# Fitting a helical minibinder to a cupin surface

How can one small protein cover aromatic side chains, satisfy exposed backbone groups and accommodate charges of both signs? That is the problem posed by this site on an (S)-ureidoglycine aminohydrolase cupin domain-containing protein from Pseudomonadota.

Target sequence: MTDASVSDISGIVDFAVATPELTHSKPAPDRLLAGTPEQKTRNFFSDSTGQFFAGTWESTPGKWRVRYAESEFCHILRGQVHIEDERGNGRTFQTGDSFVVPAGFIGTWHVKVPTLKLYAIFEAASK

Starting 74-residue minibinder: RRVSWRGLSPRGRRRLRRSLRRRLRRYLILMRDSLSDAEQDAIEANIERLEEAGDGLTEAEEEEIEEFADENVR

Predicted starting complex, target first:
Amino acid sequence: MTDASVSDISGIVDFAVATPELTHSKPAPDRLLAGTPEQKTRNFFSDSTGQFFAGTWESTPGKWRVRYAESEFCHILRGQVHIEDERGNGRTFQTGDSFVVPAGFIGTWHVKVPTLKLYAIFEAASK
Amino acid sequence: RRVSWRGLSPRGRRRLRRSLRRRLRRYLILMRDSLSDAEQDAIEANIERLEEAGDGLTEAEEEEIEEFADENVR
Repeated sequence: MTDASVSDISGIVDFAVATPELTHSKPAPDRLLAGTPEQKTRNFFSDSTGQFFAGTWESTPGKWRVRYAESEFCHILRGQVHIEDERGNGRTFQTGDSFVVPAGFIGTWHVKVPTLKLYAIFEAASK
Repeated sequence: RRVSWRGLSPRGRRRLRRSLRRRLRRYLILMRDSLSDAEQDAIEANIERLEEAGDGLTEAEEEEIEEFADENVR
């Protein structure tokens, strides 16, 4: 039970029935640019190497700086976000949209309305 | 405090280093936006120590990294 085998059905993580810990957070003060966003994360899966994660994330409106060392797949289940790079070029993503923020991206996230997303995250090990 | 690195076999120390690395990486990756630049840099530096030096770390260095994690991550 404590070490579910990845080779059988019990190792599959079903988001509909799993009960991951709910983590509350907010952007660090030195990243925050606007609003008072409050975030909730439900991380449903972490692989044994600490490189792959999957779950849900939500935030109330706000804007903050981001710096990605990981690549992140996002699917917006509900809401709207605007993402800009350091040059001010950006894209708006909304309910039903999918995108990847690649490792190395630097810019801002601006959550326009309360937003909920599915995520999958990968970050390579140093070696 | 709960974990003593002294007296562990090389395999035991590798297991604890691996567990510590996973703990630091999980926190950094999931909470990155909630960390100041200085906090991120400190966590990243300790992950790099674990990943680059591996068996080359002394027991004292391993204890320092564990103490850092206990004080700075959840």

All structures and binding effects here, however reasonable they look, are computed rather than measured. Each variant is compared with the parent sequence, the best design so far, and its mutations carry forward only where stated. Target residues are labelled as such; all others belong to the binder.

## Helix 2 and the target's C-terminal stretch

Problem: A colleague thinks L16E+E44R binds more poorly than the starting sequence. Is that so?

Solution: No, it is predicted to bind more strongly, and becomes the parent sequence. E44 has no stable partner, whereas R44 forms a salt bridge with target E123. This charge pairing plausibly helps, although L16E, which makes no lasting contact before or after, may also contribute.

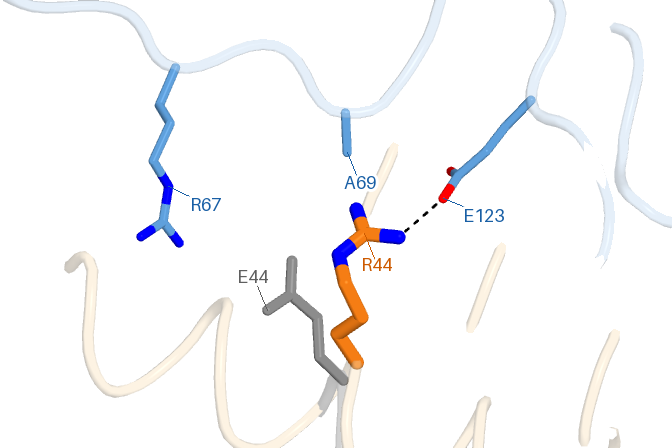
E44R appears near target R67, A69 and E123, with the old side chain gray, the new one orange and target residues blue. Here and below, any dashes link polar atoms that lie close in one sampled model; the text goes by what most predictions agree on, which may be fewer bonds.

Problem: Assess whether R18L+R44E+E51D is likely to gain or lose affinity.

Solution: It is expected to lose affinity. R44E removes the bridge to target E123, a possible cause. The shorter D51 keeps a hydrogen bond to target S126 but loses the one to its backbone. Position 18 engages nothing consistently either way.

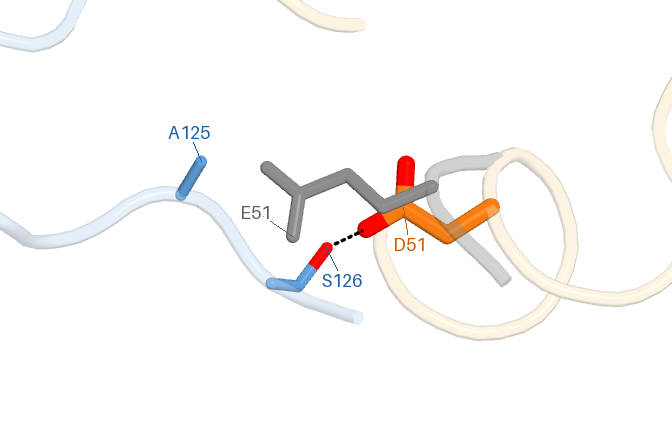
E51D is shown with target A125 and S126.

## Helix 1 and its neighbours

Problem: True or false: R25D+L30I binds less tightly than the parent sequence.

Solution: True; predicted binding is far weaker. R25 pairs with target E123, whereas D25 brings a negative charge near it, suggesting repulsion. I30 keeps leucine's contact with target N43 and adds target T23 and T41, but its separate effect is unknown.

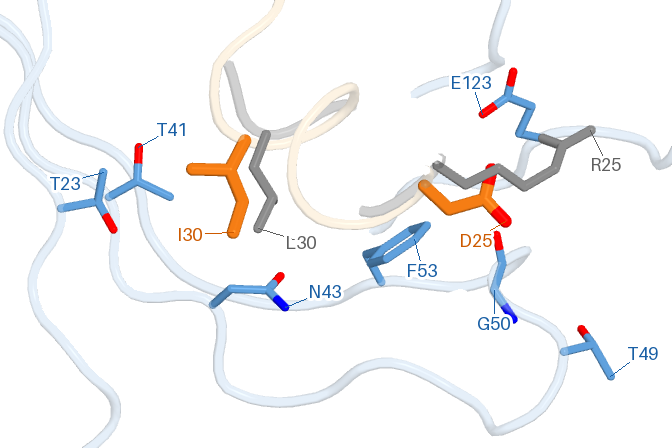
R25D+L30I is shown with target T23, N43, G50 and E123.

Problem: A colleague expects R22Q+D41G to weaken binding. Do you agree?

Solution: Yes, the computed loss is large. Q22 retains arginine's hydrogen bond to the backbone of target S48 but packs less against that loop. G41 loses aspartate's salt bridge to target R67, and flexible glycine may also destabilize helix 2.

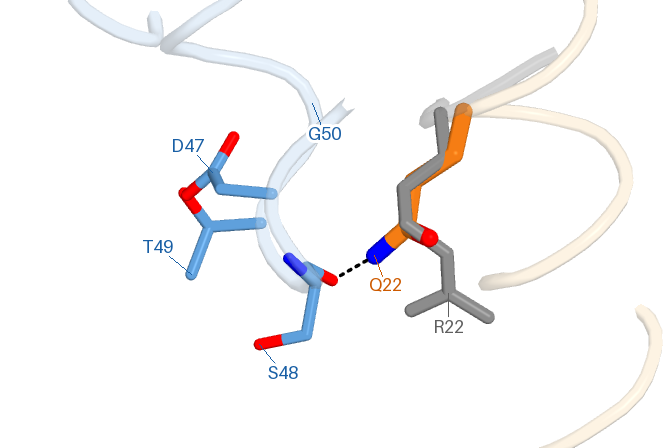
R22Q appears beside target D47, S48, T49 and G50.

Problem: Is R22H+M31L likely to gain or lose affinity?

Solution: A loss is predicted. H22 rests against target G50, giving up arginine's contacts with target S48 and T49. L31 only grazes target S25, where methionine packs. Both replacements may lack the necessary reach.

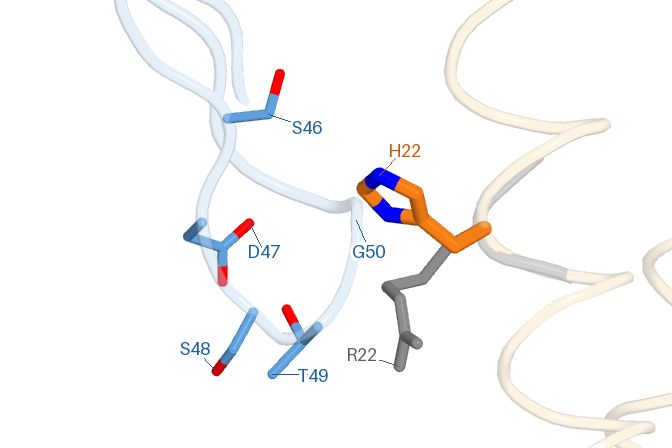
R22H is drawn with target S48, T49 and G50.

Problem: True or false: D33M+Q40K loosens binding.

Solution: True, and greatly so in the prediction. D33 hydrogen-bonds to target W64 and, backbone to backbone, to target A28. Methionine trades both bonds for contact with target W57 and W109, apparently a poor exchange. K40 bonds to the backbone of target R67 but, unlike glutamine, puts positive charge near target R31.

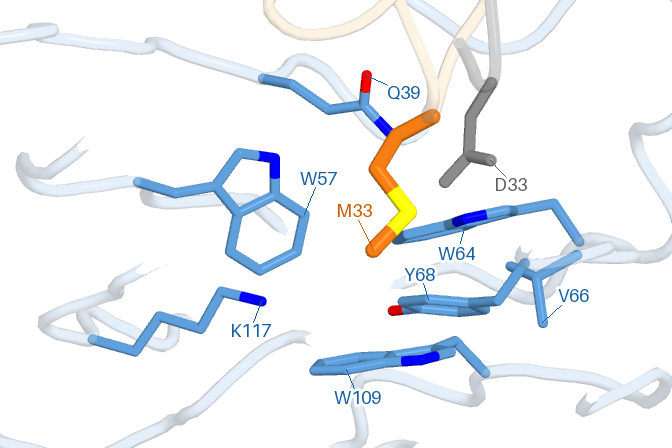
D33M appears among target W57, W64 and W109.

Problem: Does R25N+R44I bind more poorly, as a colleague suspects?

Solution: Yes, modelled binding weakens. N25 bonds to the backbone of target G50, while I44 finds no stable partner. Both salt bridges to target E123 disappear, which probably leaves that acid poorly compensated.

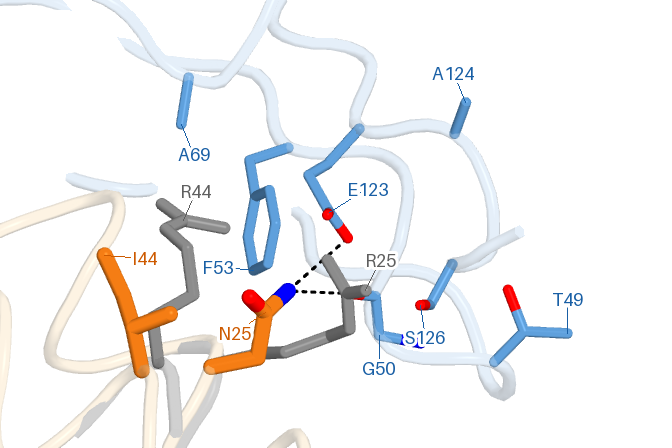
R25N+R44I is shown with target G50, E123 and A124.

Problem: Assess the likely effect of R26K+S36N+E52S on affinity.

Solution: Affinity is predicted to fall. K26 still lies against target F53, N36 remains as peripheral as serine, and S52 largely loses glutamate's contact with target S126. These modest changes do not clearly explain the decline.

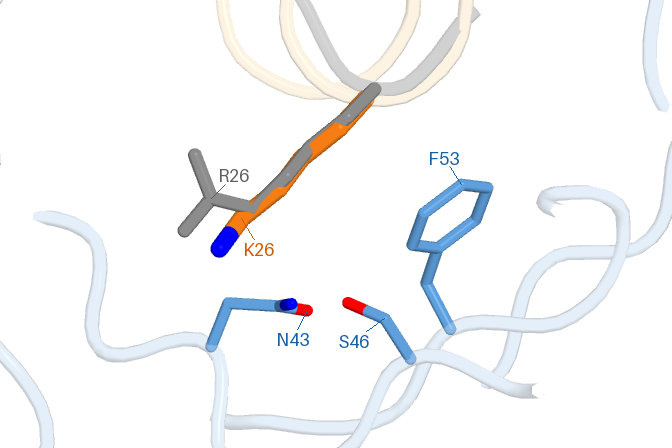
R26K appears with target N43, S46 and F53.

## Around the turn between the helices

Problem: True or false: M31I+S36T binds less tightly than the parent sequence.

Solution: True; computed binding is much weaker. T36 packs against target D30, which serine only brushes, while I31 loses methionine's packing on target S25. Isoleucine's branching may suit this helical position poorly, though the contacts hardly explain so large a loss.

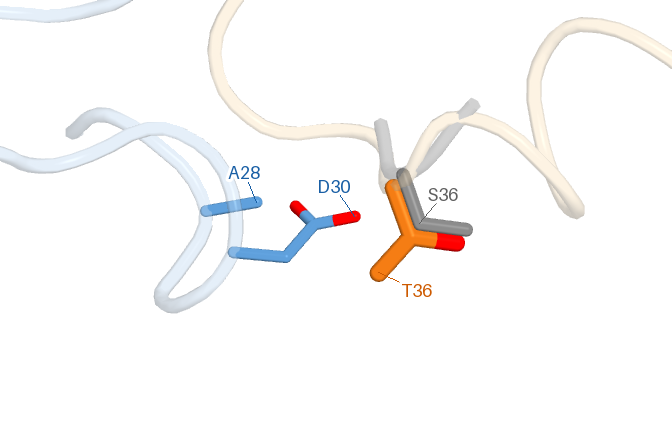
S36T is shown beside target A28 and D30.

Problem: A colleague believes D33E+E52A weakens binding. What is your opinion?

Solution: The prediction agrees. E33 preserves aspartate's bonds and adds one to target Q39, while A52 loses contact with target S126. Either that loss or an awkward fit of the longer acid could outweigh the extra bond.

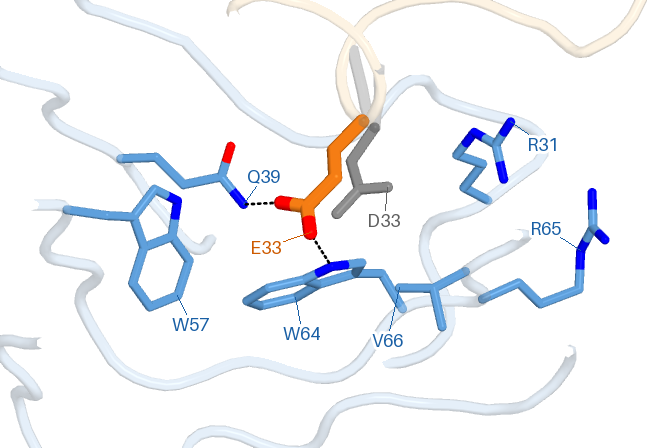
D33E appears among target Q39, W57 and W64.

Problem: Should R21L+S36T gain or lose affinity?

Solution: It is predicted to gain, and becomes the parent sequence. L21 gives up arginine's bond to the backbone of target T49, but R25 takes over, leaving target E123. T36 again meets target D30, perhaps through its added methyl group. Since S36T also occurs in the much weaker M31I+S36T, the accompanying mutation evidently matters.

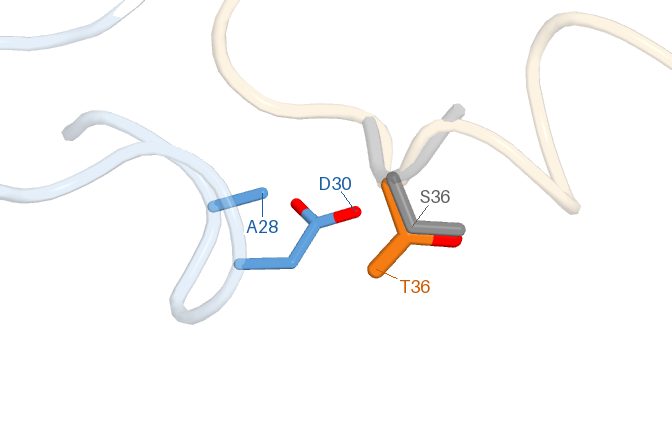
S36T is drawn with target A28 and D30.

## The charged patch and adjoining loop

Problem: True or false: R44E+G56D binds less tightly than the parent sequence.

Solution: False; predicted binding is roughly equal. Position 44 switches its salt bridge from target E123 to target R67, and position 56 stays uninvolved. The replacement bridge, absent from the earlier variant containing R44E, may compensate.

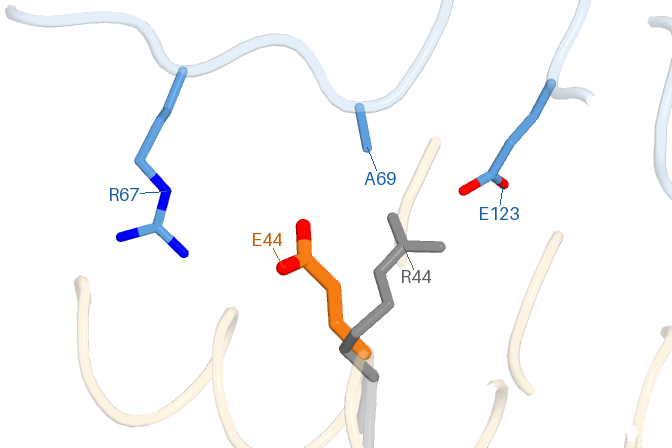
R44E appears with target R67, A69 and E123.

Problem: Is L30G+L35I+D37P a poorer binder, as a colleague suggests?

Solution: Yes, by a wide computed margin. G30 loses leucine's packing against target N43 and F53, I35 loses a backbone hydrogen bond to target R31, and P37 forfeits salt bridges to target R31 and R67. Glycine and proline may also alter the backbone, so no single cause stands out.

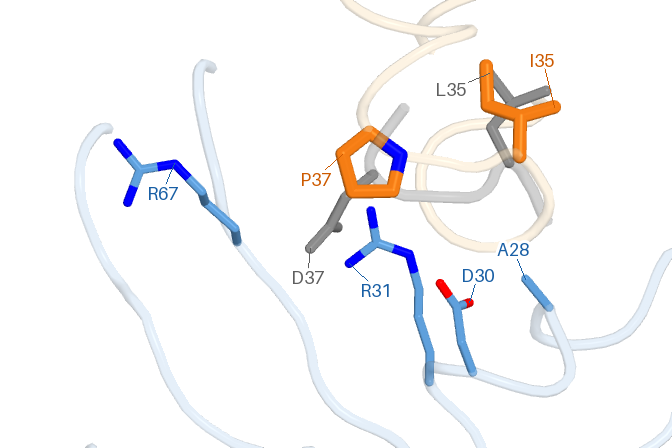
L35I+D37P is shown with target A28, D30, R31 and R67.

Problem: Assess whether R32M+D41I gains or loses affinity.

Solution: It is expected to lose affinity. M32 touches target E70 but cannot reproduce arginine's salt bridge, and I41 abandons aspartate's bridge to target R67. Nonpolar side chains seem ill matched to these partners.

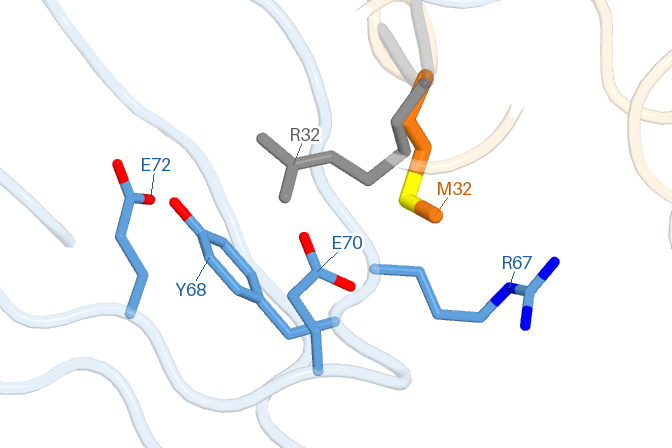
R32M appears near target Y68, E70 and E72.

Problem: True or false: D37L+E51D weakens binding.

Solution: False; modelled binding is comparable. L37 loses the bridges to target R31 and R67 but still packs against the latter. It also removes a negative charge near target D30, possibly offsetting the loss. D51 keeps a bond to the backbone of target S126.

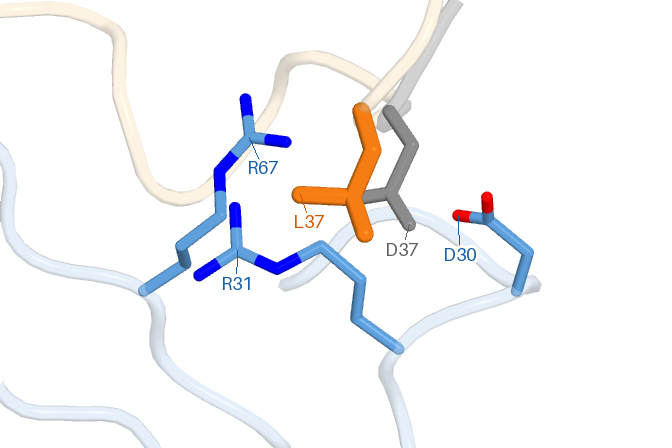
D37L is drawn with target D30, R31 and R67.

Problem: A colleague expects poorer binding from R26G+S34A+A53G. Do you?

Solution: No, predicted binding is about the same. Position 34 only skims target S25 through A28, with or without its hydroxyl, and position 53 has no lasting partner. G26 loses most contact with target F53, suggesting that arginine's packing there is dispensable.

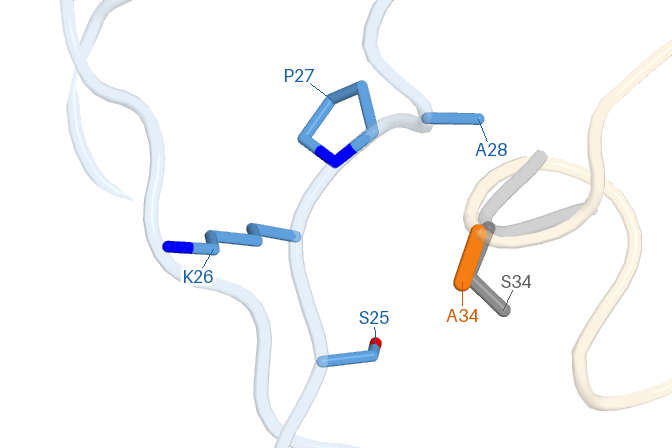
S34A appears alongside target S25, K26, P27 and A28.

## The target's sheet and its rim

Problem: Is R25T+R26S+E48V likely to gain or lose affinity?

Solution: A large loss is predicted. T25 bonds to the backbone of target G50 but loses arginine's contacts with target T49 and Q51. S26 still meets target F53, and position 48 remains marginal. Given the tolerance of glycine at 26, shortening residue 25 is the likeliest cause, though it is not isolated.

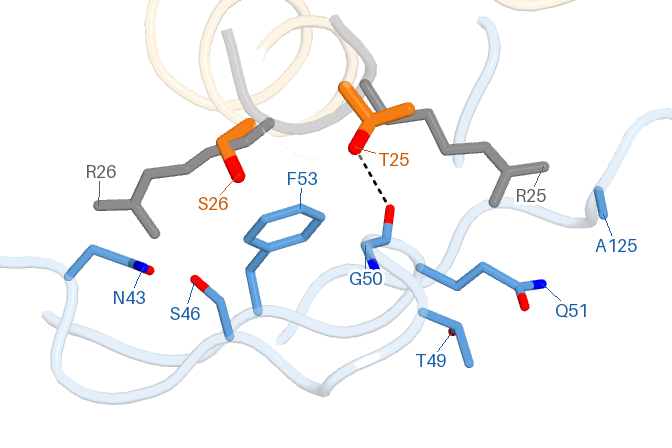
R25T+R26S is shown with target T49, G50, Q51 and F53.

Problem: True or false: L30H+E51Q binds less tightly than the parent sequence.

Solution: True; computed affinity drops sharply. H30 keeps leucine's packing partners and adds a hydrogen bond to target N43, but burying a polar ring beside target F53 may be costly. Q51 also loses glutamate's bond to the backbone of target S126.

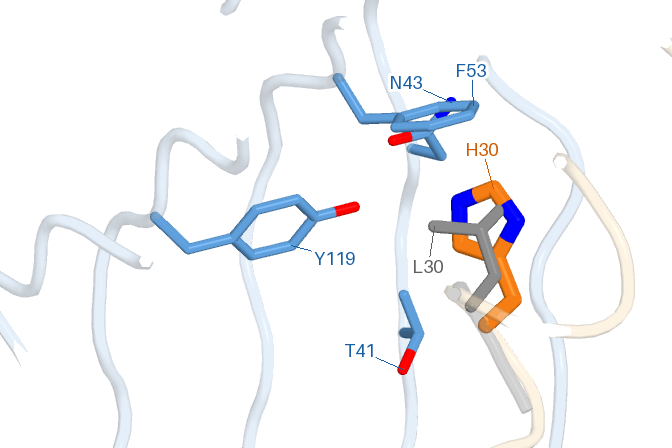
L30H appears among target T41, N43, F53 and Y119.

Problem: A colleague thinks S4N+Y27H+Q40R binds more poorly. Is that so?

Solution: No, it is predicted to bind more strongly, and becomes the parent sequence. Q40 hydrogen-bonds to target R31 and R67; R40 bonds to the latter's backbone, despite the nearby positive charge of target R31. Elsewhere, R32 gains a bridge to target E72, but weaker variants show that too. Positions 4 and 27 make no stable contact before or after, so the gain's source is uncertain.

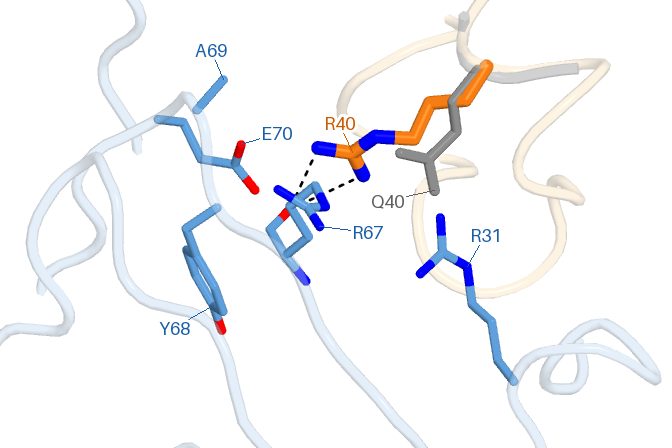
Q40R is drawn with target R31, R67 and E70.

## What this target wants

The best design carries S4N+L16E+R21L+Y27H+S36T+Q40R+E44R. It is predicted to bind far better than the starting sequence, with a confidently modelled interface.

Final sequence: RRVNWRGLSPRGRRRERRSLLRRLRRHLILMRDSLTDAERDAIRANIERLEEAGDGLTEAEEEEIEEFADENVR

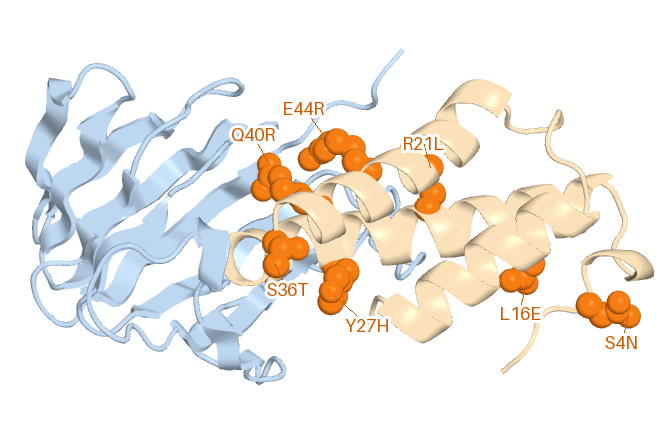
The final complex shows the target in pale blue and the binder in pale orange, with side chains that differ from the start as orange spheres.

The predictions favor a nonpolar centre, with I29 and L30 against target F53, surrounded by polar contacts. Long arginines at 22 and 25 reach the loop from target S48 to Q51, R32 pairs with target E70 and E72, and a short acid at 33 bonds to target W64. Beyond helix 1, they favor T36 against target D30, R40 at the backbone of target R67, a salt-bridging residue at 44, and an acid at 51 near target S126.

Because mutations come in groups, advice on single positions remains an inference. Positions 26, 34 and 37 appear to allow some change. The predictions discourage shortening R22 or R25, placing glycine or histidine at 30, replacing M31 with a branched side chain, lengthening D33, and removing the charges at 32 and 41.